The target was a bacterial acyl-CoA thioesterase.

Target sequence: MLMAVHRFAYRIPLYETDMGQAVYHGNYFHFFELAREACLREIGFPYPRLVAQKLHLAIVEAHCCYRQSLTYNEEIEIISTILQIKSRSLKFRQQLVKSASGQLATDIHLTMVCINADGKPVALPPEFRAQLEAWQGQAELP

Starting minibinder: GLRLELRTADSSVAVDLEPGRPYRIELSPDVTVYAYWPSVSRDDFEVYLRLSRPVPVEFYIRQQ

All structures and binding effects described here were computed, not measured.

The first step was Asp44Tyr + Ile61Val. In the starting binder, which served as the reference, Asp44 formed a salt bridge with target Arg67, while Ile61 lay against target His25 and Tyr66 and made backbone hydrogen bonds to His25 and Gly26. The thing to know about this pair is that it greatly weakened the predicted interaction. No reliable pose emerged, perhaps because a charge pair and some hydrophobic bulk were removed together.

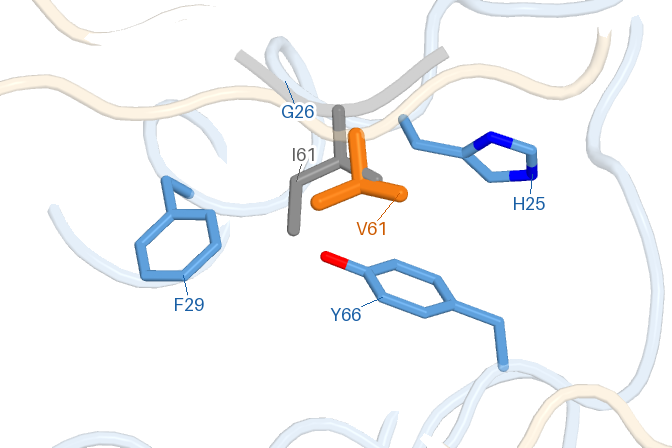
Ile61Val is overlaid on the reference pose, with the old side chain gray, the new one orange, and target His25, Gly26, Phe29 and Tyr66 blue. Each close-up shows one of several predicted models, with close polar atoms joined by dashes; only those that persist from model to model count as bonds in the text.

Asp44Thr + Arg50Tyr + Arg53Leu + Tyr60Leu changed the same salt bridge and the residues touching target Glu61, Val60 (faintly) and Gly26, respectively. The variant was expected to bind far more weakly than the reference. It could not be placed with confidence, so no single substitution could be blamed.

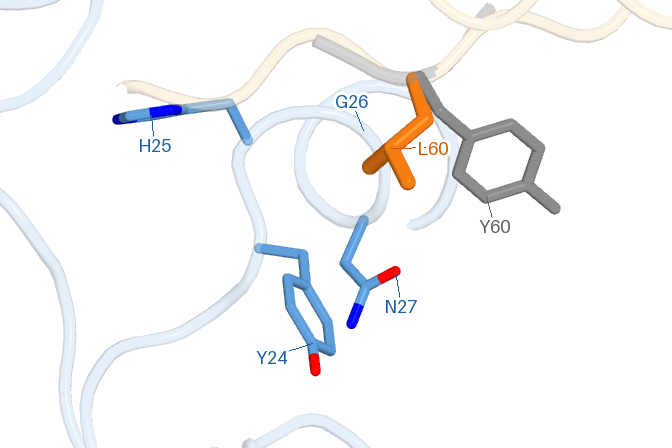
Tyr60Leu is overlaid on the reference pose beside target Tyr24 through Asn27.

Asp44Phe + Glu46Ile + Tyr60Leu + Gln63Leu revisited two of those positions. Glu46 had hydrogen-bonded to target His63 and rested on Cys65, while Gln63 had grazed target His25. Predicted binding dropped steeply. The placement was uncertain, possibly because nonpolar side chains could not maintain the two acids' polar contacts.

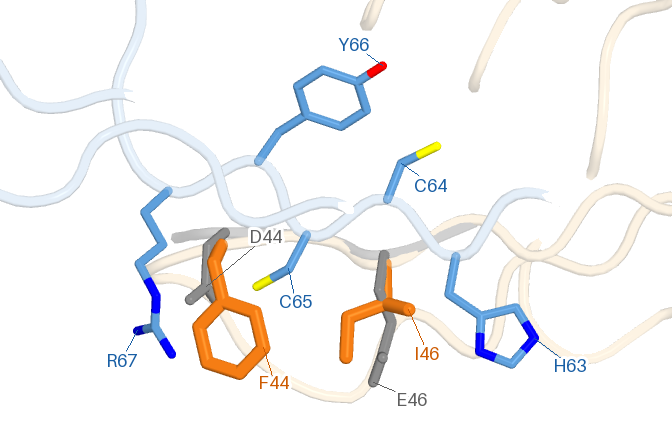
Asp44Phe + Glu46Ile is shown with target His63 through Arg67.

Glu46Gln + Leu49Tyr altered that glutamate and a leucine that met target Ala62 through both packing and backbone hydrogen bonding. This binder was modelled as engaging far less tightly than the reference. No dependable pose was found, though a bulky, hydroxyl-bearing ring may have fitted poorly between the paired strands.

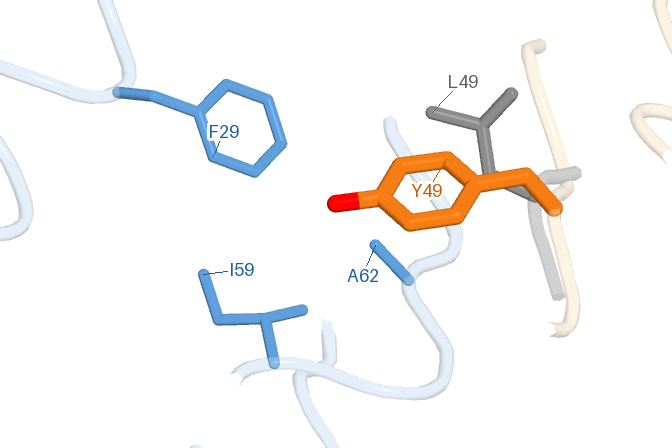
Leu49Tyr is shown with target Phe29, Ile59 and Ala62.

Tyr48His + Leu49Val replaced the same leucine and a tyrosine that lay against target His63 and hydrogen-bonded to it. The takeaway was that predicted binding deteriorated. His48 kept the packing but not the hydrogen bond, and Val49 kept only the backbone bond to target Ala62. Both shorter side chains probably lacked reach.

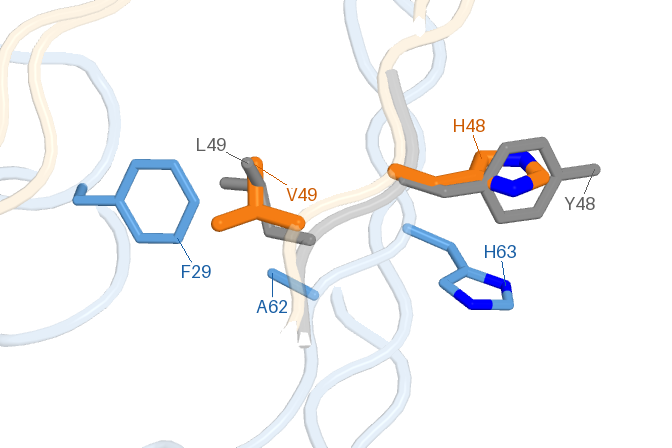
Tyr48His + Leu49Val is shown with target Phe29, Ala62 and His63.

Next came Leu51Phe + Phe59Ile + Tyr60Phe. Leu51 had paired with target Val60, Phe59 had touched target Phe29 and Ile59, and Tyr60 had touched target Gly26. The set strengthened the predicted interaction and became the reference. Phe51 kept its backbone bond and reached target Ile59, while binder Ile59 retained only target Phe29. Phe60 shifted to target Asn27, and Ile61 gained target Cys64. Relocating an aromatic ring may have covered this hydrophobic patch better, although no substitution was tested alone.

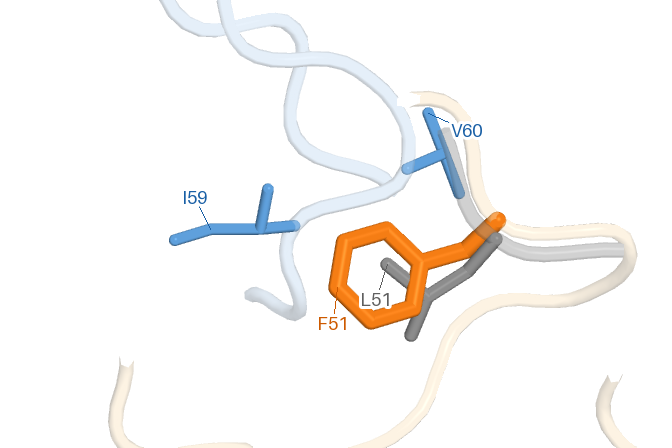
Leu51Phe is shown with target Ile59 and Val60.

Val47Ser + Leu49Arg + Ile59Lys + Arg62Lys changed the backbone partners of target Cys64 and Ala62, the residue on target Phe29, and one brushing target His25. The variant was expected to bind much more weakly than the reference. It had no trustworthy pose, plausibly because burying charges against a nonpolar surface is costly.

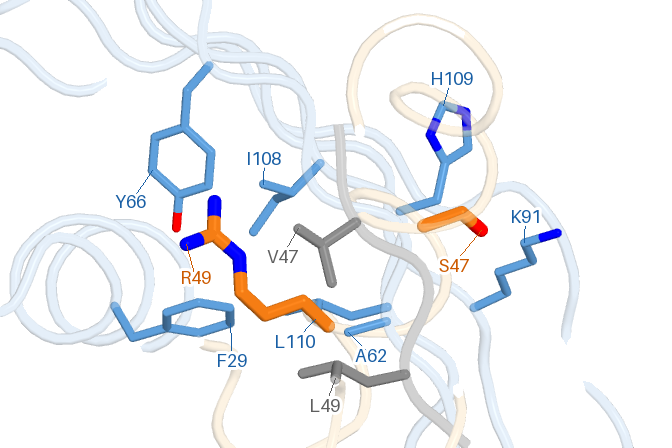
Val47Ser + Leu49Arg is overlaid on the reference pose near target Phe29, Ala62, Tyr66 and Leu110.

Asp44Asn + Val47Ser + Leu49His + Arg62Glu involved three of the same positions and the salt bridge to target Arg67. Computed binding fell sharply, and the pose was unresolved. Asparagine preserves aspartate's shape without its charge, and the polar residues at 47 and 49 may have compounded that loss.

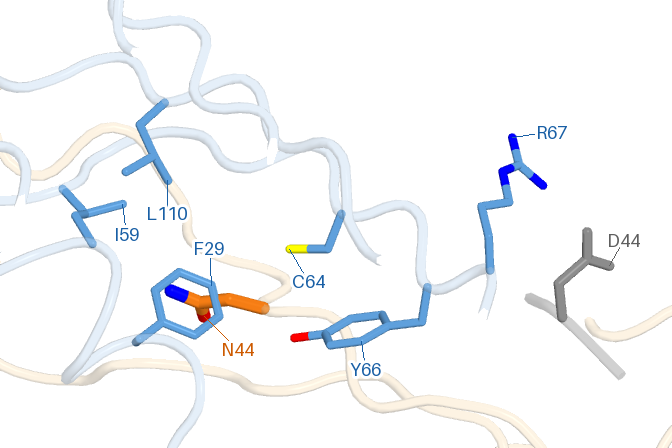
Asp44Asn is overlaid on the reference pose near target Cys64, Tyr66 and Arg67.

In Tyr34Asp + Ser39Ala + Val40Arg + Asp43His, the first three positions had no stable target contact, and Asp43 only skimmed target Tyr66 and Arg67. This binder was predicted to engage more tightly than the reference and replaced it. None of the new side chains held a lasting contact. Elsewhere, Arg50 gained a salt bridge to target Glu61, Ile61 reached target Phe29, and Pro56 left target His56. The benefit was presumably indirect, and the contacts did not reveal its source.

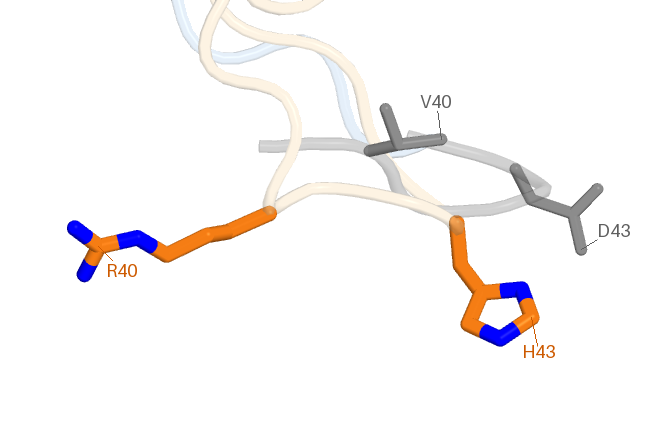
Val40Arg + Asp43His is shown with no target residue near enough to draw.

Val47Gln + Tyr48Leu + Arg53Tyr replaced the residues bonded to target Cys64 and His63 and a loop arginine lightly touching target Val60 and Gly119. The upshot was that predicted binding deteriorated badly. The binder sat differently, with Leu48 on target Tyr24 and Gln47 no longer bonded to target Cys64, suggesting that the strand pairing depended on suitable side chains.

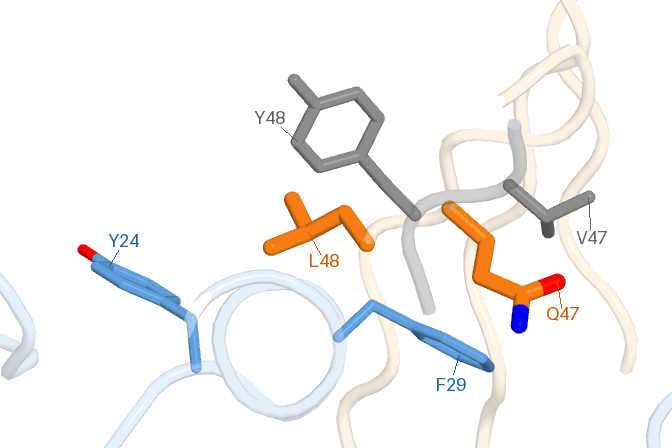
Val47Gln + Tyr48Leu is shown near target Tyr24 and Phe29, with the old binder overlaid on the new pose.

Glu46Lys + Tyr48Leu + Pro54Trp changed both hydrogen-bond partners of target His63 and a proline nestled against target Val60, Val113 and Ile115. The combination severely weakened the modelled interaction. In a different pose, Trp54 lay among target His25, Tyr66 and their neighbours, while Lys46 and Leu48 made no stable contact. The tryptophan's broad packing apparently could not replace the earlier arrangement.

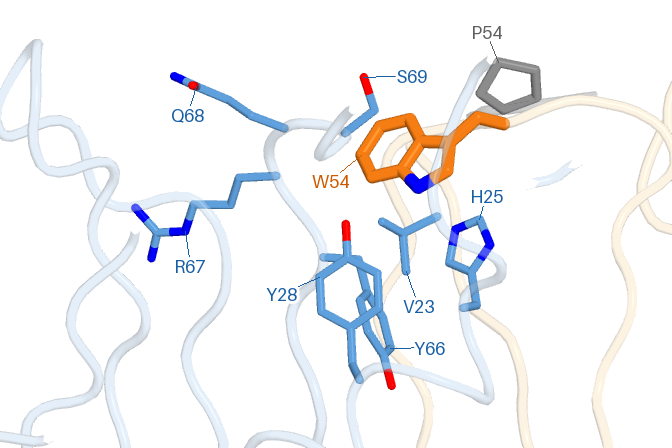
Pro54Trp is shown near target His25 and Tyr66 through Ser69, with the old binder overlaid on the new pose.

Tyr48Val + Leu49Ser + Pro54Arg + Glu58Tyr altered that proline, the residues on target His63 and Ala62, and a glutamate grazing target His30. Far weaker binding than the reference's was expected. No convincing pose remained, perhaps because three packing side chains were exchanged at once.

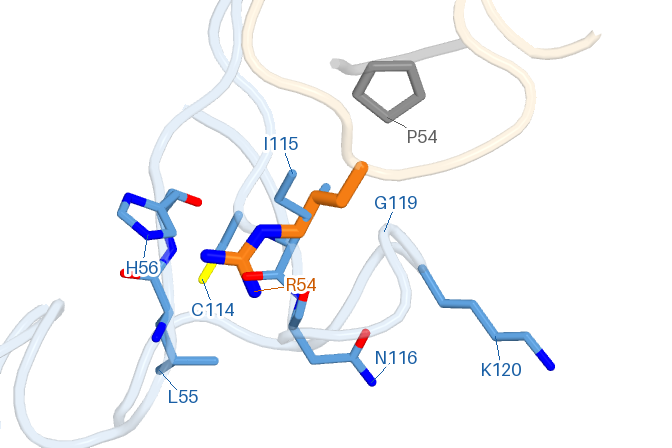
Pro54Arg is overlaid on the reference pose near target His56, Ile115 and Gly119.

Pro38Glu + Glu46Ser replaced a proline with no lasting target contact and the glutamate on target His63 and Cys65. Predicted binding rose, and both substitutions entered the reference. Ser46 still touched target Cys65 but made no bond to His63, and Tyr48 redirected its hydrogen bond to target Glu61. Leu49 and Arg50 lost some packing, and Arg40 came near the like-charged target Arg67. The glutamate's hydrogen bond was evidently dispensable, and the smaller serine may have let Tyr48 settle differently, though Glu38 could also have contributed.

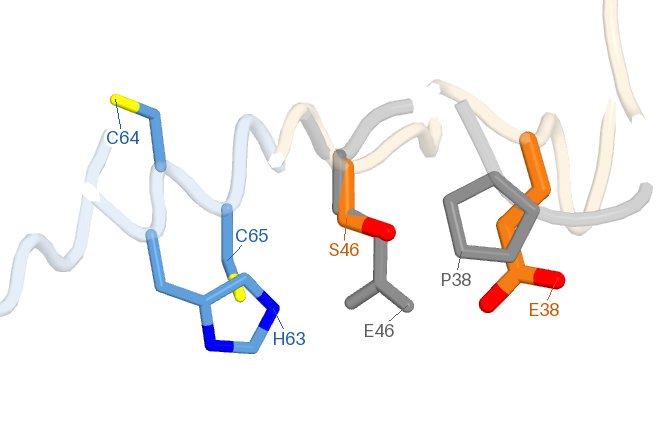
Pro38Glu + Glu46Ser is shown with target His63, Cys64 and Cys65.

Asp44Met + Phe45Lys + Tyr48His + Pro54Ile changed, in order, the partners of target Arg67, Tyr66, Glu61 with His63, and Val113 with Ile115. This binder was computed to engage much less tightly than the reference. Its position was uncertain, probably because contacts were disturbed along the whole strand and the adjoining loop.

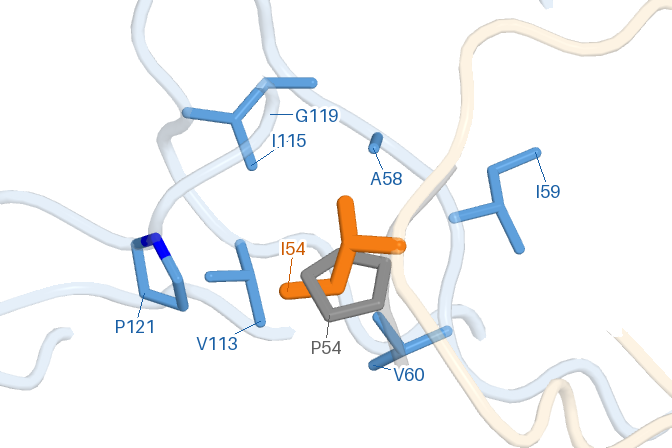
Pro54Ile is shown with target Val60, Val113, Ile115 and Pro121.

Before Arg40Trp + Ser46Arg + Arg53Tyr + Ile59Met, the two arginines had lain near target Arg67 and Val60, Ser46 on target Cys65, and binder Ile59 on target Phe29 and Ile59. The takeaway was a large decline in predicted binding. Without a credible pose the cause stayed unclear, though crowding at position 46 was one possibility.

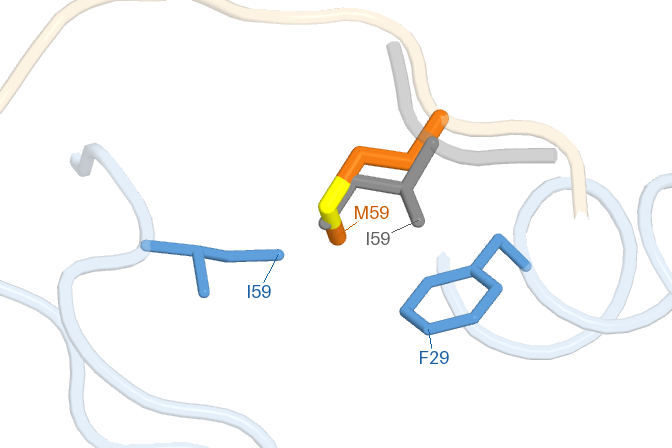
Binder Ile59Met is shown with target Phe29 and Ile59.

In Arg50Pro + Phe51Tyr + Pro56Ile, the arginine had skimmed target Val60 and Glu61, the phenylalanine had covered target Ile59 and Val60, and the proline had touched target Ile115. These substitutions greatly weakened the predicted interaction. The binder moved, putting Tyr51 against target Gln21, Val23 and Thr71, and Ile56 against target Arg67. Proline restricts the backbone and lacks an amide hydrogen, so Pro50 may have distorted the pairing strand.

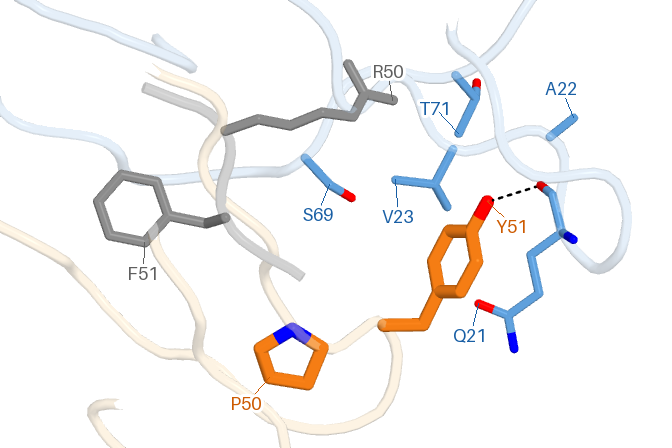
Arg50Pro + Phe51Tyr is shown near target Gln21, Val23 and Thr71, with the old binder overlaid on the new pose.

Tyr48Phe + Leu49Phe + Arg62Lys changed the tyrosine bonded to target Glu61, the leucine paired with target Ala62, and the arginine brushing target His25. The variant was expected to bind more weakly than the reference. Phe48 kept its packing but lost the hydrogen bond. Phe49 reached target Phe29 and Ala62, and Lys62 met target Tyr24, yet Phe51 lost target Ile59. The missing hydroxyl, crowding by the new ring, or both could have been responsible.

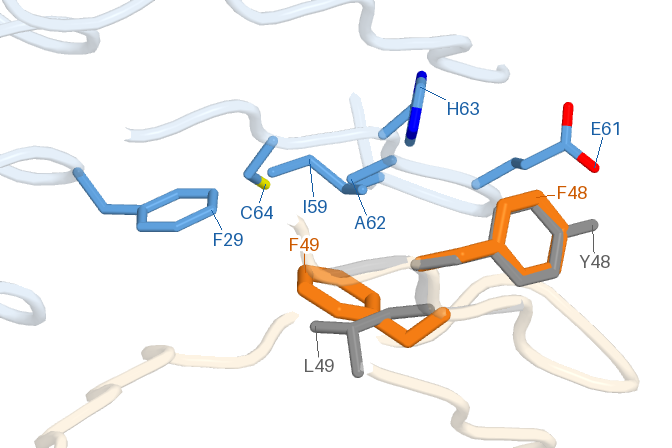
Tyr48Phe + Leu49Phe is shown with target Phe29, Ile59 and Glu61 through Cys64.

Leu49Trp + Gln63Thr replaced the same leucine and a glutamine in faint contact with target His25. Modelled binding dropped heavily. Trp49 kept the backbone bond and pressed on target Phe29 and Ala62, while Thr63 held no stable contact. Phe51 again lost target Ile59, and binder Ile59 lost target Phe29, suggesting that the large indole displaced its neighbours.

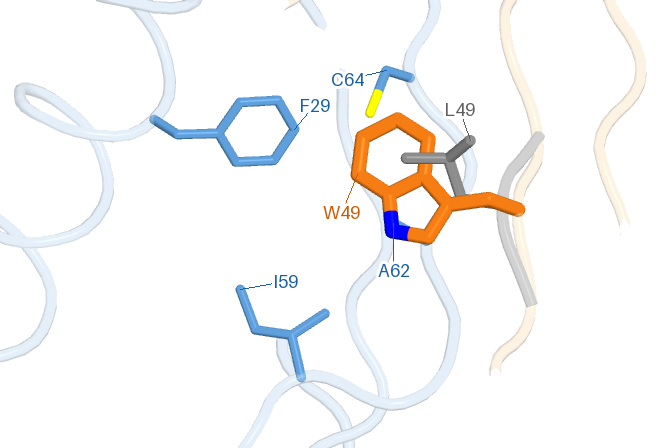
Leu49Trp is shown with target Phe29, Ile59, Ala62 and Cys64.

Tyr48Pro + Arg50Pro + Phe51Arg changed the stretch facing target Ile59, Val60, Glu61 and His63. This binder was predicted to engage far less tightly than the reference. No reliable pose was obtained; the two prolines likely disrupted the strand, and arginine would have put a charge on the hydrophobic patch.

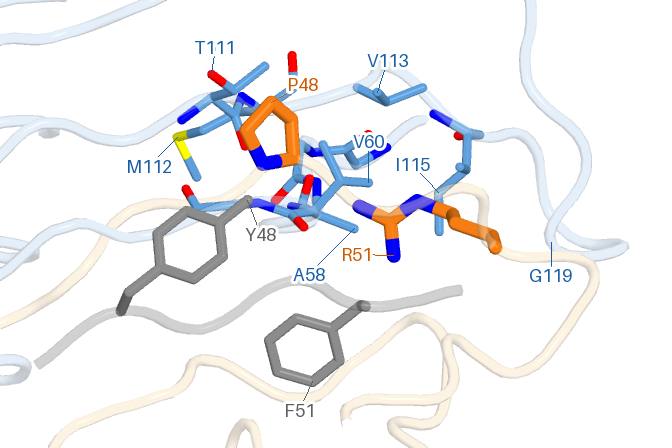
Tyr48Pro + Phe51Arg is overlaid on the reference pose near target Val60, Glu61, Val113 and Ile115.

The best design carried Tyr34Asp + Pro38Glu + Ser39Ala + Val40Arg + Asp43His + Glu46Ser + Leu51Phe + Phe59Ile + Tyr60Phe. It had a confidently modelled interface and far better predicted binding than the start.

Final sequence: GLRLELRTADSSVAVDLEPGRPYRIELSPDVTVDAYWEARSRHDFSVYLRFSRPVPVEIFIRQQ

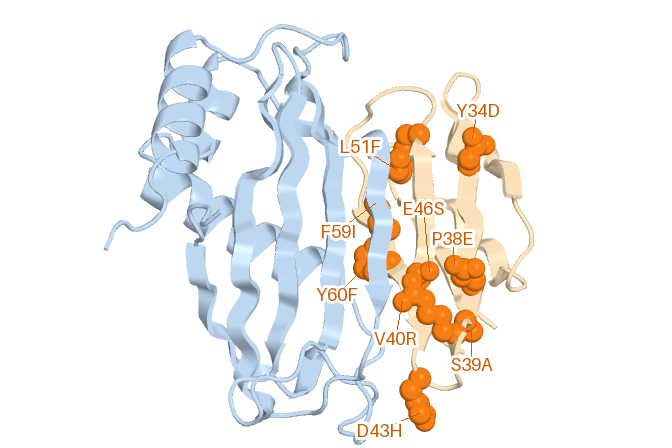
The final complex is shown with the target pale blue, the binder pale orange, and side chains that differ from the start as orange spheres.

The predictions favored a binder strand paired along target Val60 to Tyr66, through backbone hydrogen bonds from positions 45, 47, 49 and 51. Along it they favored an acid at 44 for target Arg67, phenylalanine at 45 against target Tyr66, a small serine at 46, valine at 47, a tyrosine at 48 able to both pack and hydrogen-bond, and a medium-sized leucine at 49. Binder Phe51, Ile59 and Ile61 covered the hydrophobic surface around target Phe29 and Ile59, while Pro54 and Pro56 rested on the patch around target Ile115. The computed results argued against removing the charge at 44, replacing Tyr48 or Pro54, putting smaller, aromatic or polar residues at 49, placing charges on the hydrophobic patches, or introducing proline into the pairing strand. Because substitutions always came in groups, each of these preferences remained an inference.